Designing a nanobody against a DUF523 domain-containing protein

The target, a DUF523 domain-containing protein from Bacillota: MILVSACLLGDNCKYNGGNNYTKEIARLKRDIVLPVCPEELGGLLTPRLPAQFDRADGEALLDGRCKVWDAKGNDVTQNFLSGAAKALAMAQRRGVHTAILKERSPSCGVSSVYITERGTAPVVGMGVTAALLKKNGIKVLSDEKLHQWLPLIERDL

The starting nanobody (both chains are numbered sequentially): EVQLQASGGGFVQPGGSLRLSCAASGATFDVYIMGWFRQAPGKEREFVSAILNARAPIHYYADSVKGRFTISRDNSKNTVYLQMNSLRAEDTATYYCAWGLSFDDSKGYDYWGQGTQVTVSS

Predicted complex (target, then binder):
């Protein structure tokens, strides 16, 4: 069972109501895929205001060292934390050991995210769900590195 | 079905300390959140602190208690503690523990304990 950011499978759960459909990821057999949108699990609507960390990243958020704000200045930190916890609970219940996550997402970013302090340039860091899954022993894979990991996953299926 | 037993309340002078306990029994999960809420007479129930019970736990606090209260768990992960230091009169309330997958939103908790009274007075 592999946890996958739902937008990569064509689910219209991006903040703007769109998706990030990725053909190679969508070809995985549906009976081994657990689709998750942590932001919707955490109670955010679709569509919704875009959100980003005020500083640092998801690891800092888990430690209480930063917050997530939407574009109108609402504090949505609780929604992001709750969504991450729910994603982890689903992953543990279903025996998930690997997650395929959407890069640069404040929930799912594997190696880069956006922060308000740096404007439109991404910084090195993790989304809050990616960080929580990784801390709990789940291997997190970036959608942007699929050429590196996809052959290995397909060989082991 | 999760059952929660809160204990450890009492009377204490301002500046004093108390330690609350919340023991969980019944169906168990590897990942869950235990939260503490409080309600003073005539006021709404408010969030105090929460801990995500996981291999890498998360500790979360309301701003009003940050630096004075510490949430923790025992090695078995069946009991959660709230260490309350530097207590003030405004900390007087019935303290409730709750179980679920939410942090500061009481509506996201599925099971609630009976509560334990904390009174801070001269």
């Amino acid at each position: 069972m592999i946890l996958v950011s739902a937008c990569l499978l064509g689910d219209n759960c991006k903040y703007n109501g769109g998706n990030n459909y990725t053909k190679e990821i969508a070809r995985l057999k549906r009976d081994i895929v657990l689709p998750v949108c942590p932001e919707e699990l955490g109670g955010l609507l679709t569509p919704r205001l875009p959100a980003q960390f005020d500083r640092a990243d998801g690891e800092a958020l888990l430690d209480g060292r930063c917050k997530v704000w939407d574009a109108k200045g609402n504090d949505v930190t609780q929604n992001f934390l709750s969504g991450a916890a729910k994603a982890l609970a689903m992953a543990q219940r279903r025996g998930v050991h690997t997650a395929i996550l959407k890069e640069r997402s404040p929930s799912c970013g594997v190696s880069s995210v956006y922060i308000t302090e740096r404007g439109t340039a991404p910084v090195v860091g993790m989304g809050v769900t990616a960080a929580l899954l990784k801390k709990n022993g789940i291997k997190v894979l970036s959608d942007e590195k699929l050429h590196q990991w996809l052959p290995l996953i397909e060989r082991d299926l | 079905e999760v059952q929660l037993q809160a204990s450890g309340g009492g009377f204490v002078q301002p500046g004093g300390s108390l330690r609350l306990s919340c023991a969980a029994s019944g169906a168990t999960f590897d990942v869950y959140i235990m939260g503490w809420f409080r309600q003073a007479p005539g006021k709404e129930r408010e969030f105090v602190s929460a801990i995500l019970n996981a291999r890498a736990p998360i500790h979360y606090y309301a701003d009003s208690v940050k630096g004075r209260f510490t949430i923790s768990r025992d090695n078995s992960k069946n009991t959660v503690y709230l260490q309350m230091n530097s207590l003030r009169a405004e900390d007087t309330a019935t303290y409730y523990c709750a179980w679920g997958l939410s942090f500061d939103d009481s509506k996201g908790y599925d099971y609630w304990g009976q509560g334990t009274q904390v009174t801070v007075s001269s």

All structures and effects described here come from computational predictions of the binding interface, not from measurements.

1. Problem: What happens when the binder's CDR3 takes the swaps L101T and S102N? Solution: The candidate ranks worse than its parent, the starting design. The parent's Leu101 packs against target Lys86 and Ala89 and hydrogen-bonds to Ser82 through its backbone, while Ser102 only grazes the target. The candidate cannot be placed reliably. Threonine offers less hydrophobic surface than leucine, but either swap could be responsible.

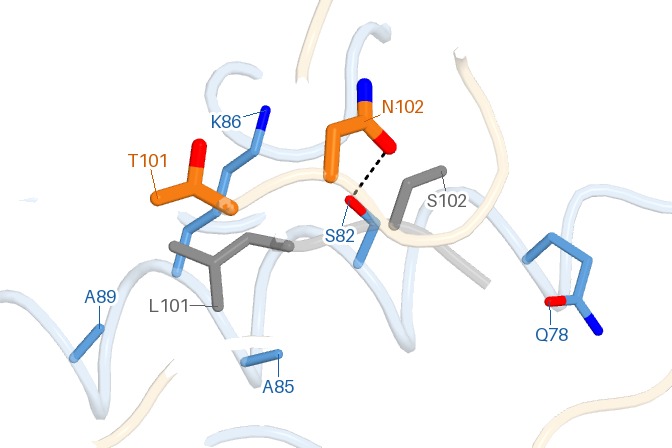
L101T and S102N near target Gln78, Ser82, Lys86 and Ala89, with old side chains gray, new ones orange and target residues blue. The close-ups each come from a single predicted structure, whose polar contacts are dashed; only those that persist from model to model count as bonds in the text.

2. Problem: How does the binder fare with L101N and D104Q, both in CDR3? Solution: The predicted effect is negative, and the binding pose is uncertain. The parent's Asp104 rests against target Gln78 and makes a backbone hydrogen bond to it. Glutamine could in principle do both, whereas polar asparagine seems a poor substitute for Leu101 against target Ala89, though the swaps are not separated.

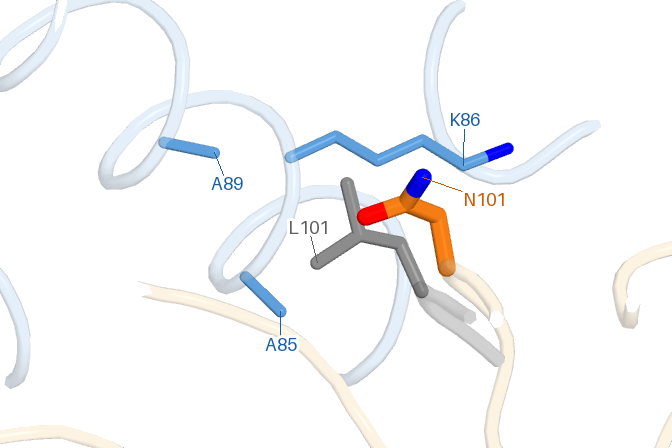
L101N beside target Ala85, Lys86 and Ala89.

3. Problem: What follows from replacing two CDR3 aspartates, with D104L and D105T? Solution: The pair is predicted to be deleterious. Two negative charges disappear next to target Gln78, which the parent's Asp104 contacts and Asp105 just brushes. No dependable pose emerges to show which replacement matters.

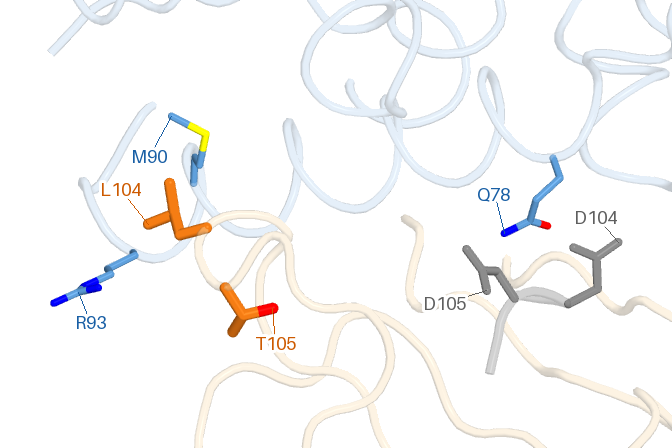
D104L and D105T laid onto the parent's pose, with target Gln78, Met90 and Arg93.

4. Problem: What does S102D do alone in CDR3? Solution: The candidate ranks worse. Binder Ser102 only skims target Gln78 and Ser82, yet aspartate here is enough to leave the pose in doubt. A larger, charged group may be hard to accommodate so close to the target helix.

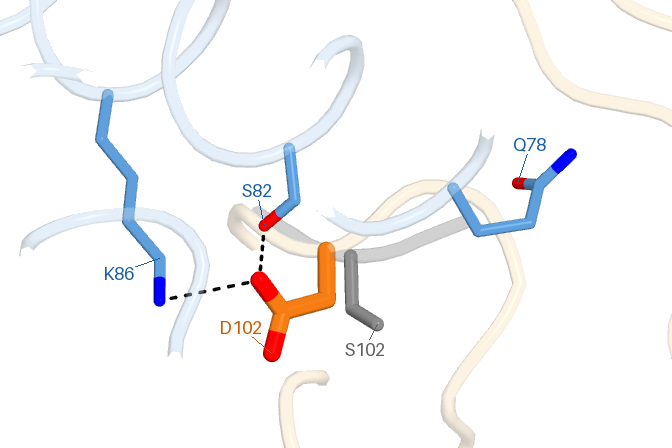
S102D with target Gln78, Ser82 and Lys86.

5. Problem: What comes of shortening two binder isoleucines, with I33V in CDR1 and I58V in CDR2? Solution: The modelled interface improves greatly, and this candidate becomes the parent. Ile33 scarcely reached target Ala85, and Val33 has no consistent contact. Ile58 packed against target Leu62 and Leu132, while Val58 keeps only Leu62. Lost contacts do not explain a gain; perhaps the smaller side chains let the binder settle better. Neither swap can be credited alone.

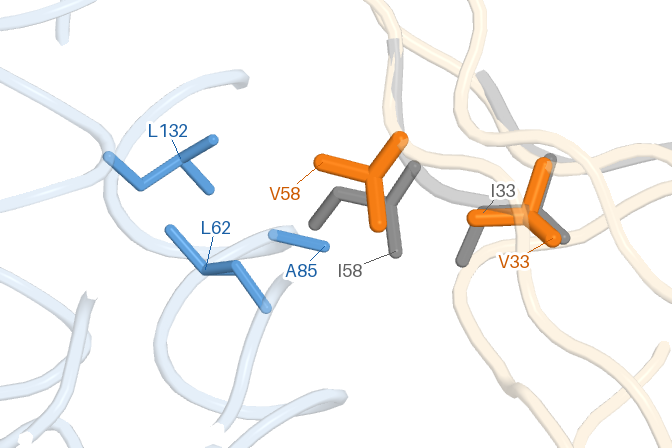
I58V and I33V with target Leu62, Ala85 and Leu132.

6. Problem: How do A54R in CDR2 and L101Y in CDR3 compare with the new parent? Solution: They rank far worse, with no trustworthy pose. The parent's Ala54 sits at the edge of target Leu88 and Asn136, and its Leu101 lies against Ala85, Lys86 and Ala89. Both replacements are bulkier and may crowd the surface. Small polar residues and now an aromatic one have fared poorly at 101, though always with a second swap.

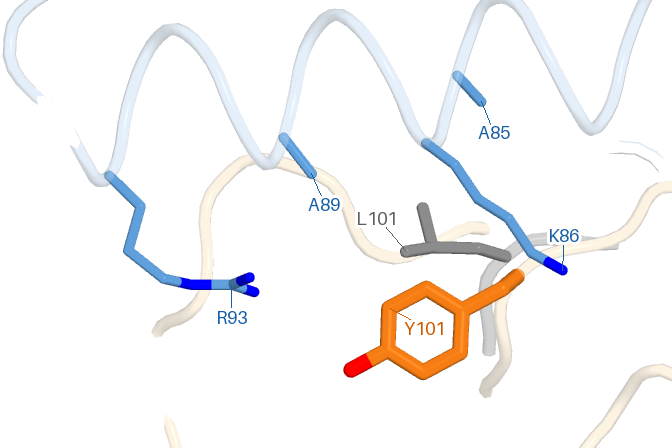
L101Y laid onto the parent's pose, with target Ala85, Lys86, Ala89 and Arg93.

7. Problem: What is the effect of A56R in CDR2 with D104E in CDR3? Solution: The modelled interface deteriorates sharply. Binder Arg56 keeps alanine's packing on target Lys135 and backbone hydrogen bond to Asn136, but brings a positive charge near that lysine, which probably repels it. Glu104 keeps the backbone bond to target Gln78 and packs against it, yet binder Ser102 and Phe103 lose their hydrogen bonds to Gln78, and Asp105 loses its packing there. Either site could contribute.

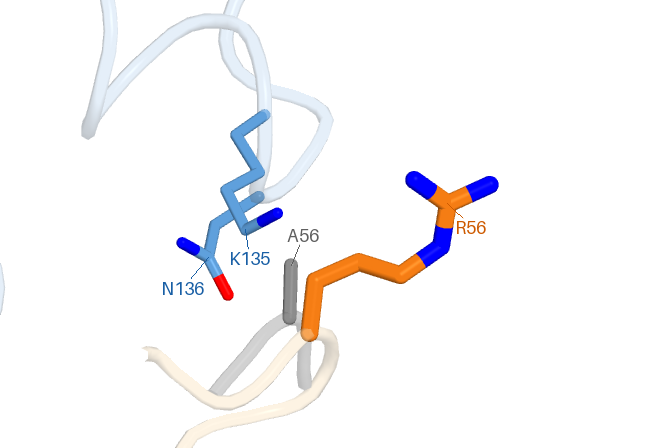
A56R beside target Lys135 and Asn136.

8. Problem: Where do the CDR3 swaps S102G and D105N leave the binder? Solution: The predicted effect is strongly negative. In this parent, Ser102 hydrogen-bonds to target Gln78 and Asp105 packs against it. Glycine removes the hydroxyl and adds flexibility, while asparagine removes a charge. Together they may loosen the loop, although the pose is too uncertain to tell.

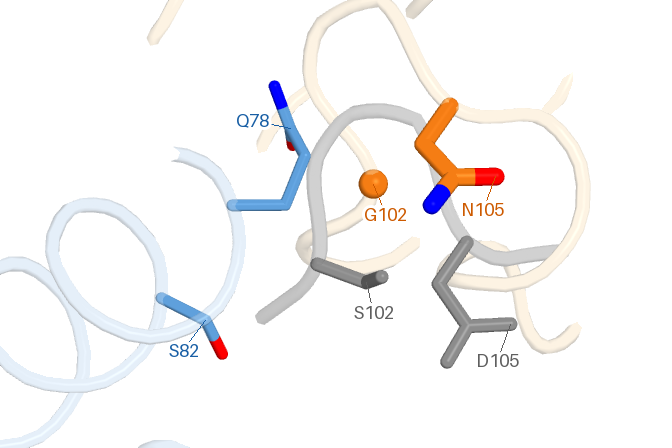
S102G and D105N with target Gln78 and Ser82.

9. Problem: What results from V31F in CDR1 plus A56D in CDR2? Solution: The candidate ranks far worse and has no clear placement. The parent's Val31 nestles against target Leu88, Ala89 and Gln92, where a phenyl ring may not fit. Aspartate at 56 might have complemented target Lys135, but this pairing cannot show whether it does.

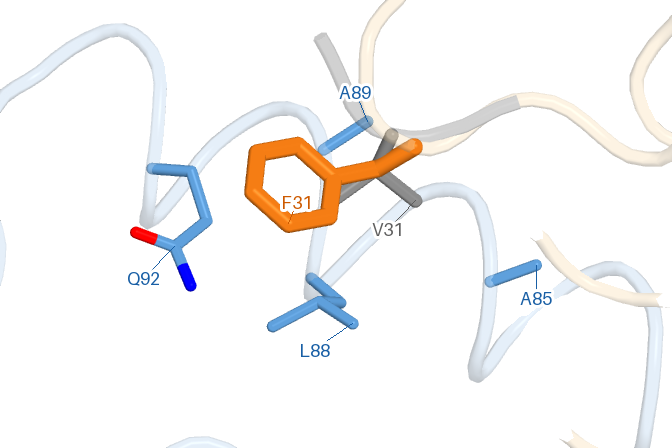
V31F with target Ala85, Leu88, Ala89 and Gln92.

10. Problem: How does the binder respond to F29I in CDR1 and V58Y in CDR2? Solution: The combination is predicted to be highly deleterious, and its pose is unresolved. The parent's Phe29 makes no lasting target contact, whereas Val58 packs against target Leu62. A large tyrosine with a polar tip may suit that hydrophobic spot poorly, though Ile29 could also disturb its own loop.

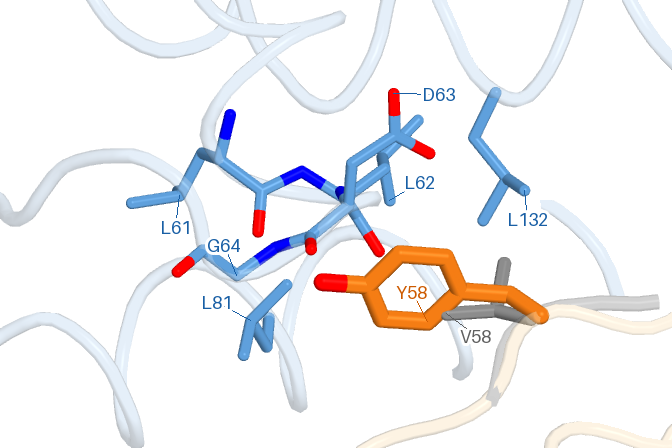
V58Y laid onto the parent's pose, with target Leu62, Leu81, Leu132 and nearby residues.

11. Problem: What happens when CDR1 receives F29D and D30S? Solution: The predicted effect is positive, and both swaps carry forward. Where binder Phe29 had no regular partner, Asp29 forms a salt bridge with target Arg93. Ser30, like the aspartate it replaces, only brushes target Gln92. The new charge pair is the likeliest explanation, although the swaps are not tested separately.

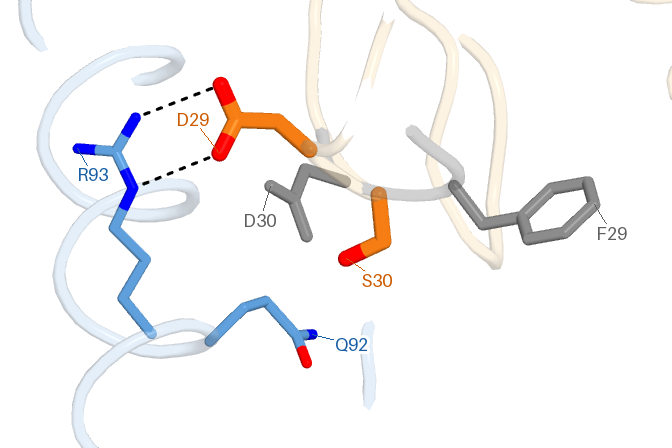
F29D and D30S with target Gln92 and Arg93, the old binder laid onto the new pose.

12. Problem: What do R55Y in CDR2 and D105Q in CDR3 bring? Solution: The modelled interface deteriorates markedly. Binder Tyr55 retains arginine's backbone hydrogen bond to target Asn136 but not its packing, while Gln105 keeps packing on target Gln78 and adds a hydrogen bond. However, the binder shifts: Leu101 loses its backbone bond to Ser82 and its packing on Ala85, and Asp104 loses its backbone bond to Gln78. These losses seem to outweigh the new bond.

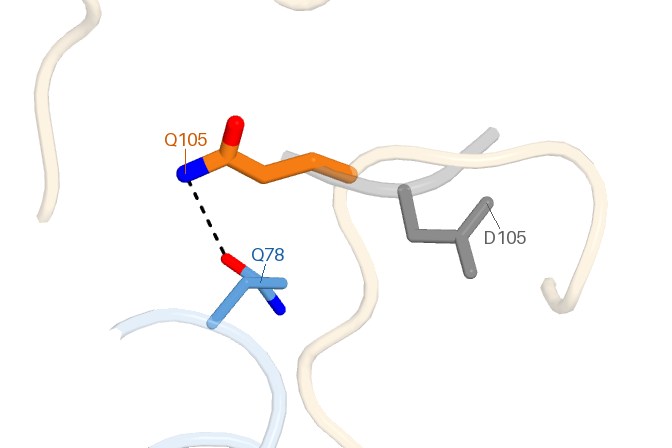
D105Q beside target Gln78.

13. Problem: What does the CDR3 swap D104L do by itself? Solution: It is predicted to be beneficial and joins the parent. Binder Leu104 packs against target Gln78 and makes a backbone hydrogen bond to it, just as aspartate did, so the contacts alone do not explain the gain. Leucine may cover this neutral residue without the cost of partly burying a charge. The poor result of candidate 3 may therefore reflect D105T or its different parent.

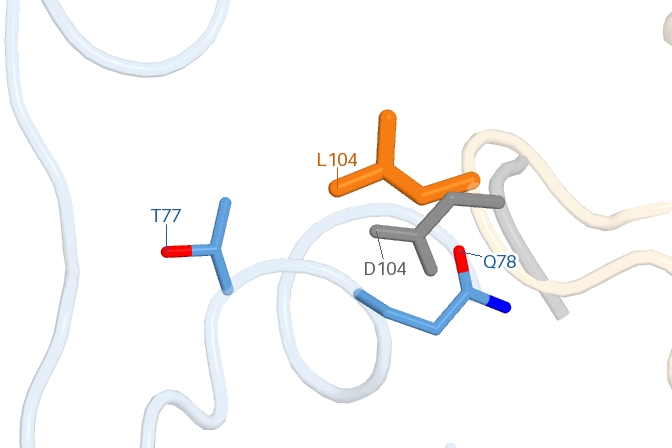
D104L with target Thr77 and Gln78.

14. Problem: How do A56T in CDR2 and F103N in CDR3 work out? Solution: The candidate ranks far worse, without a credible pose. The parent's Phe103 packs against target Leu81 and bonds to Gln78 through its backbone, and small, polar asparagine is unlikely to replace that hydrophobic contact. Threonine also adds a branch where Ala56 meets target Lys135 and Asn136, so the cause remains open.

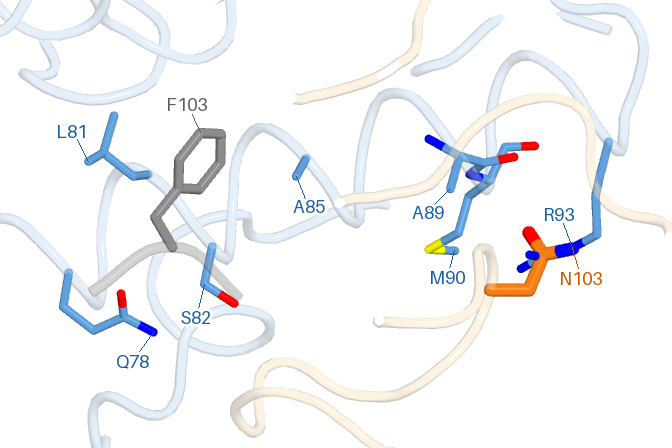
F103N laid onto the parent's pose, with target Gln78, Leu81, Ser82 and nearby residues.

15. Problem: What if V58F in CDR2 is combined with L104D in CDR3? Solution: The predicted effect is negative and large. Binder Phe58 reaches target Leu81 and Leu132 as well as valine's partner Leu62, and Phe103 gains packing on Ser82 and Ala85. Asp104 keeps leucine's contacts with target Gln78 but undoes the previous gain. The extra packing does not translate into a better candidate.

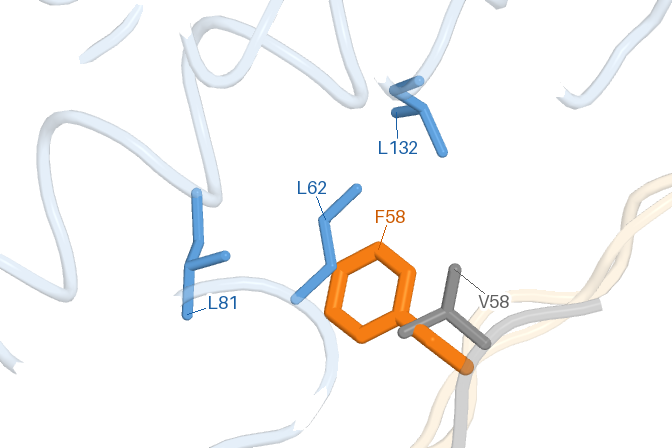
V58F with target Leu62, Leu81 and Leu132.

16. Problem: And what does V58F do alone? Solution: It ranks worse than the parent, though less severely than with L104D, consistent with a preference for leucine at 104. Binder Phe58 adds target Leu132 to valine's contact with Leu62, and Phe103 gains Ala85. These additions do not account for the decline, but the results with isoleucine, tyrosine and phenylalanine together suggest that this site prefers a small side chain.

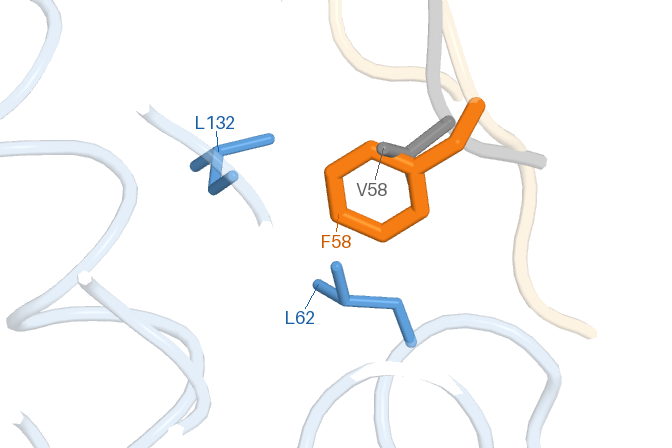
V58F with target Leu62 and Leu132.

The best design is candidate 13, which carries F29D, D30S, I33V, I58V and D104L. It ranks far better than the start, and its interface is predicted with confidence.

Its sequence: EVQLQASGGGFVQPGGSLRLSCAASGATDSVYVMGWFRQAPGKEREFVSAILNARAPVHYYADSVKGRFTISRDNSKNTVYLQMNSLRAEDTATYYCAWGLSFLDSKGYDYWGQGTQVTVSS

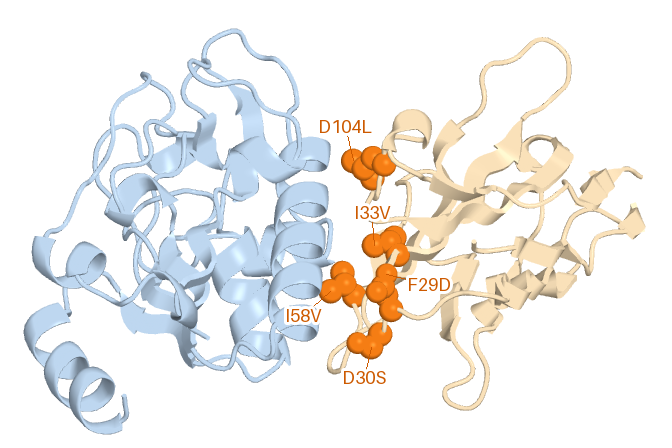
The whole final complex, with the target pale blue, the binder pale orange and side chains that differ from the start as orange spheres.

For this largely helical target surface, the predictions favor well-fitted hydrophobic side chains supported by backbone hydrogen bonds. In the binder's CDR3, they favor Leu101 against target Ala85, Lys86 and Ala89, Phe103 against Leu81, and leucine over aspartate at 104. Target Gln78 is the hub, hydrogen-bonding with binder Ser102 and the backbone of residues 103 to 105.

Elsewhere, the preferred model keeps compact binder residues: Val31 against target Leu88, Ala89 and Gln92, Ala56 against Lys135, and Val58 against Leu62. Binder Leu52 covers target Leu132, and the backbone at 55 and 56 bonds to Asn136. From the framework, Tyr60 packs on target Leu62, Gly64 and Leu81, and Lys66 bonds to the Gly64 backbone. Aspartate at binder position 29 appears useful, although its salt bridge to target Arg93, seen in candidate 11, is not among the final model's contacts.

The predictions most directly disfavor phenylalanine at binder position 58 and aspartate at 102. Paired swaps also caution against bulk at 31 and 54, positive charge at 56, and replacing Leu101 or Phe103.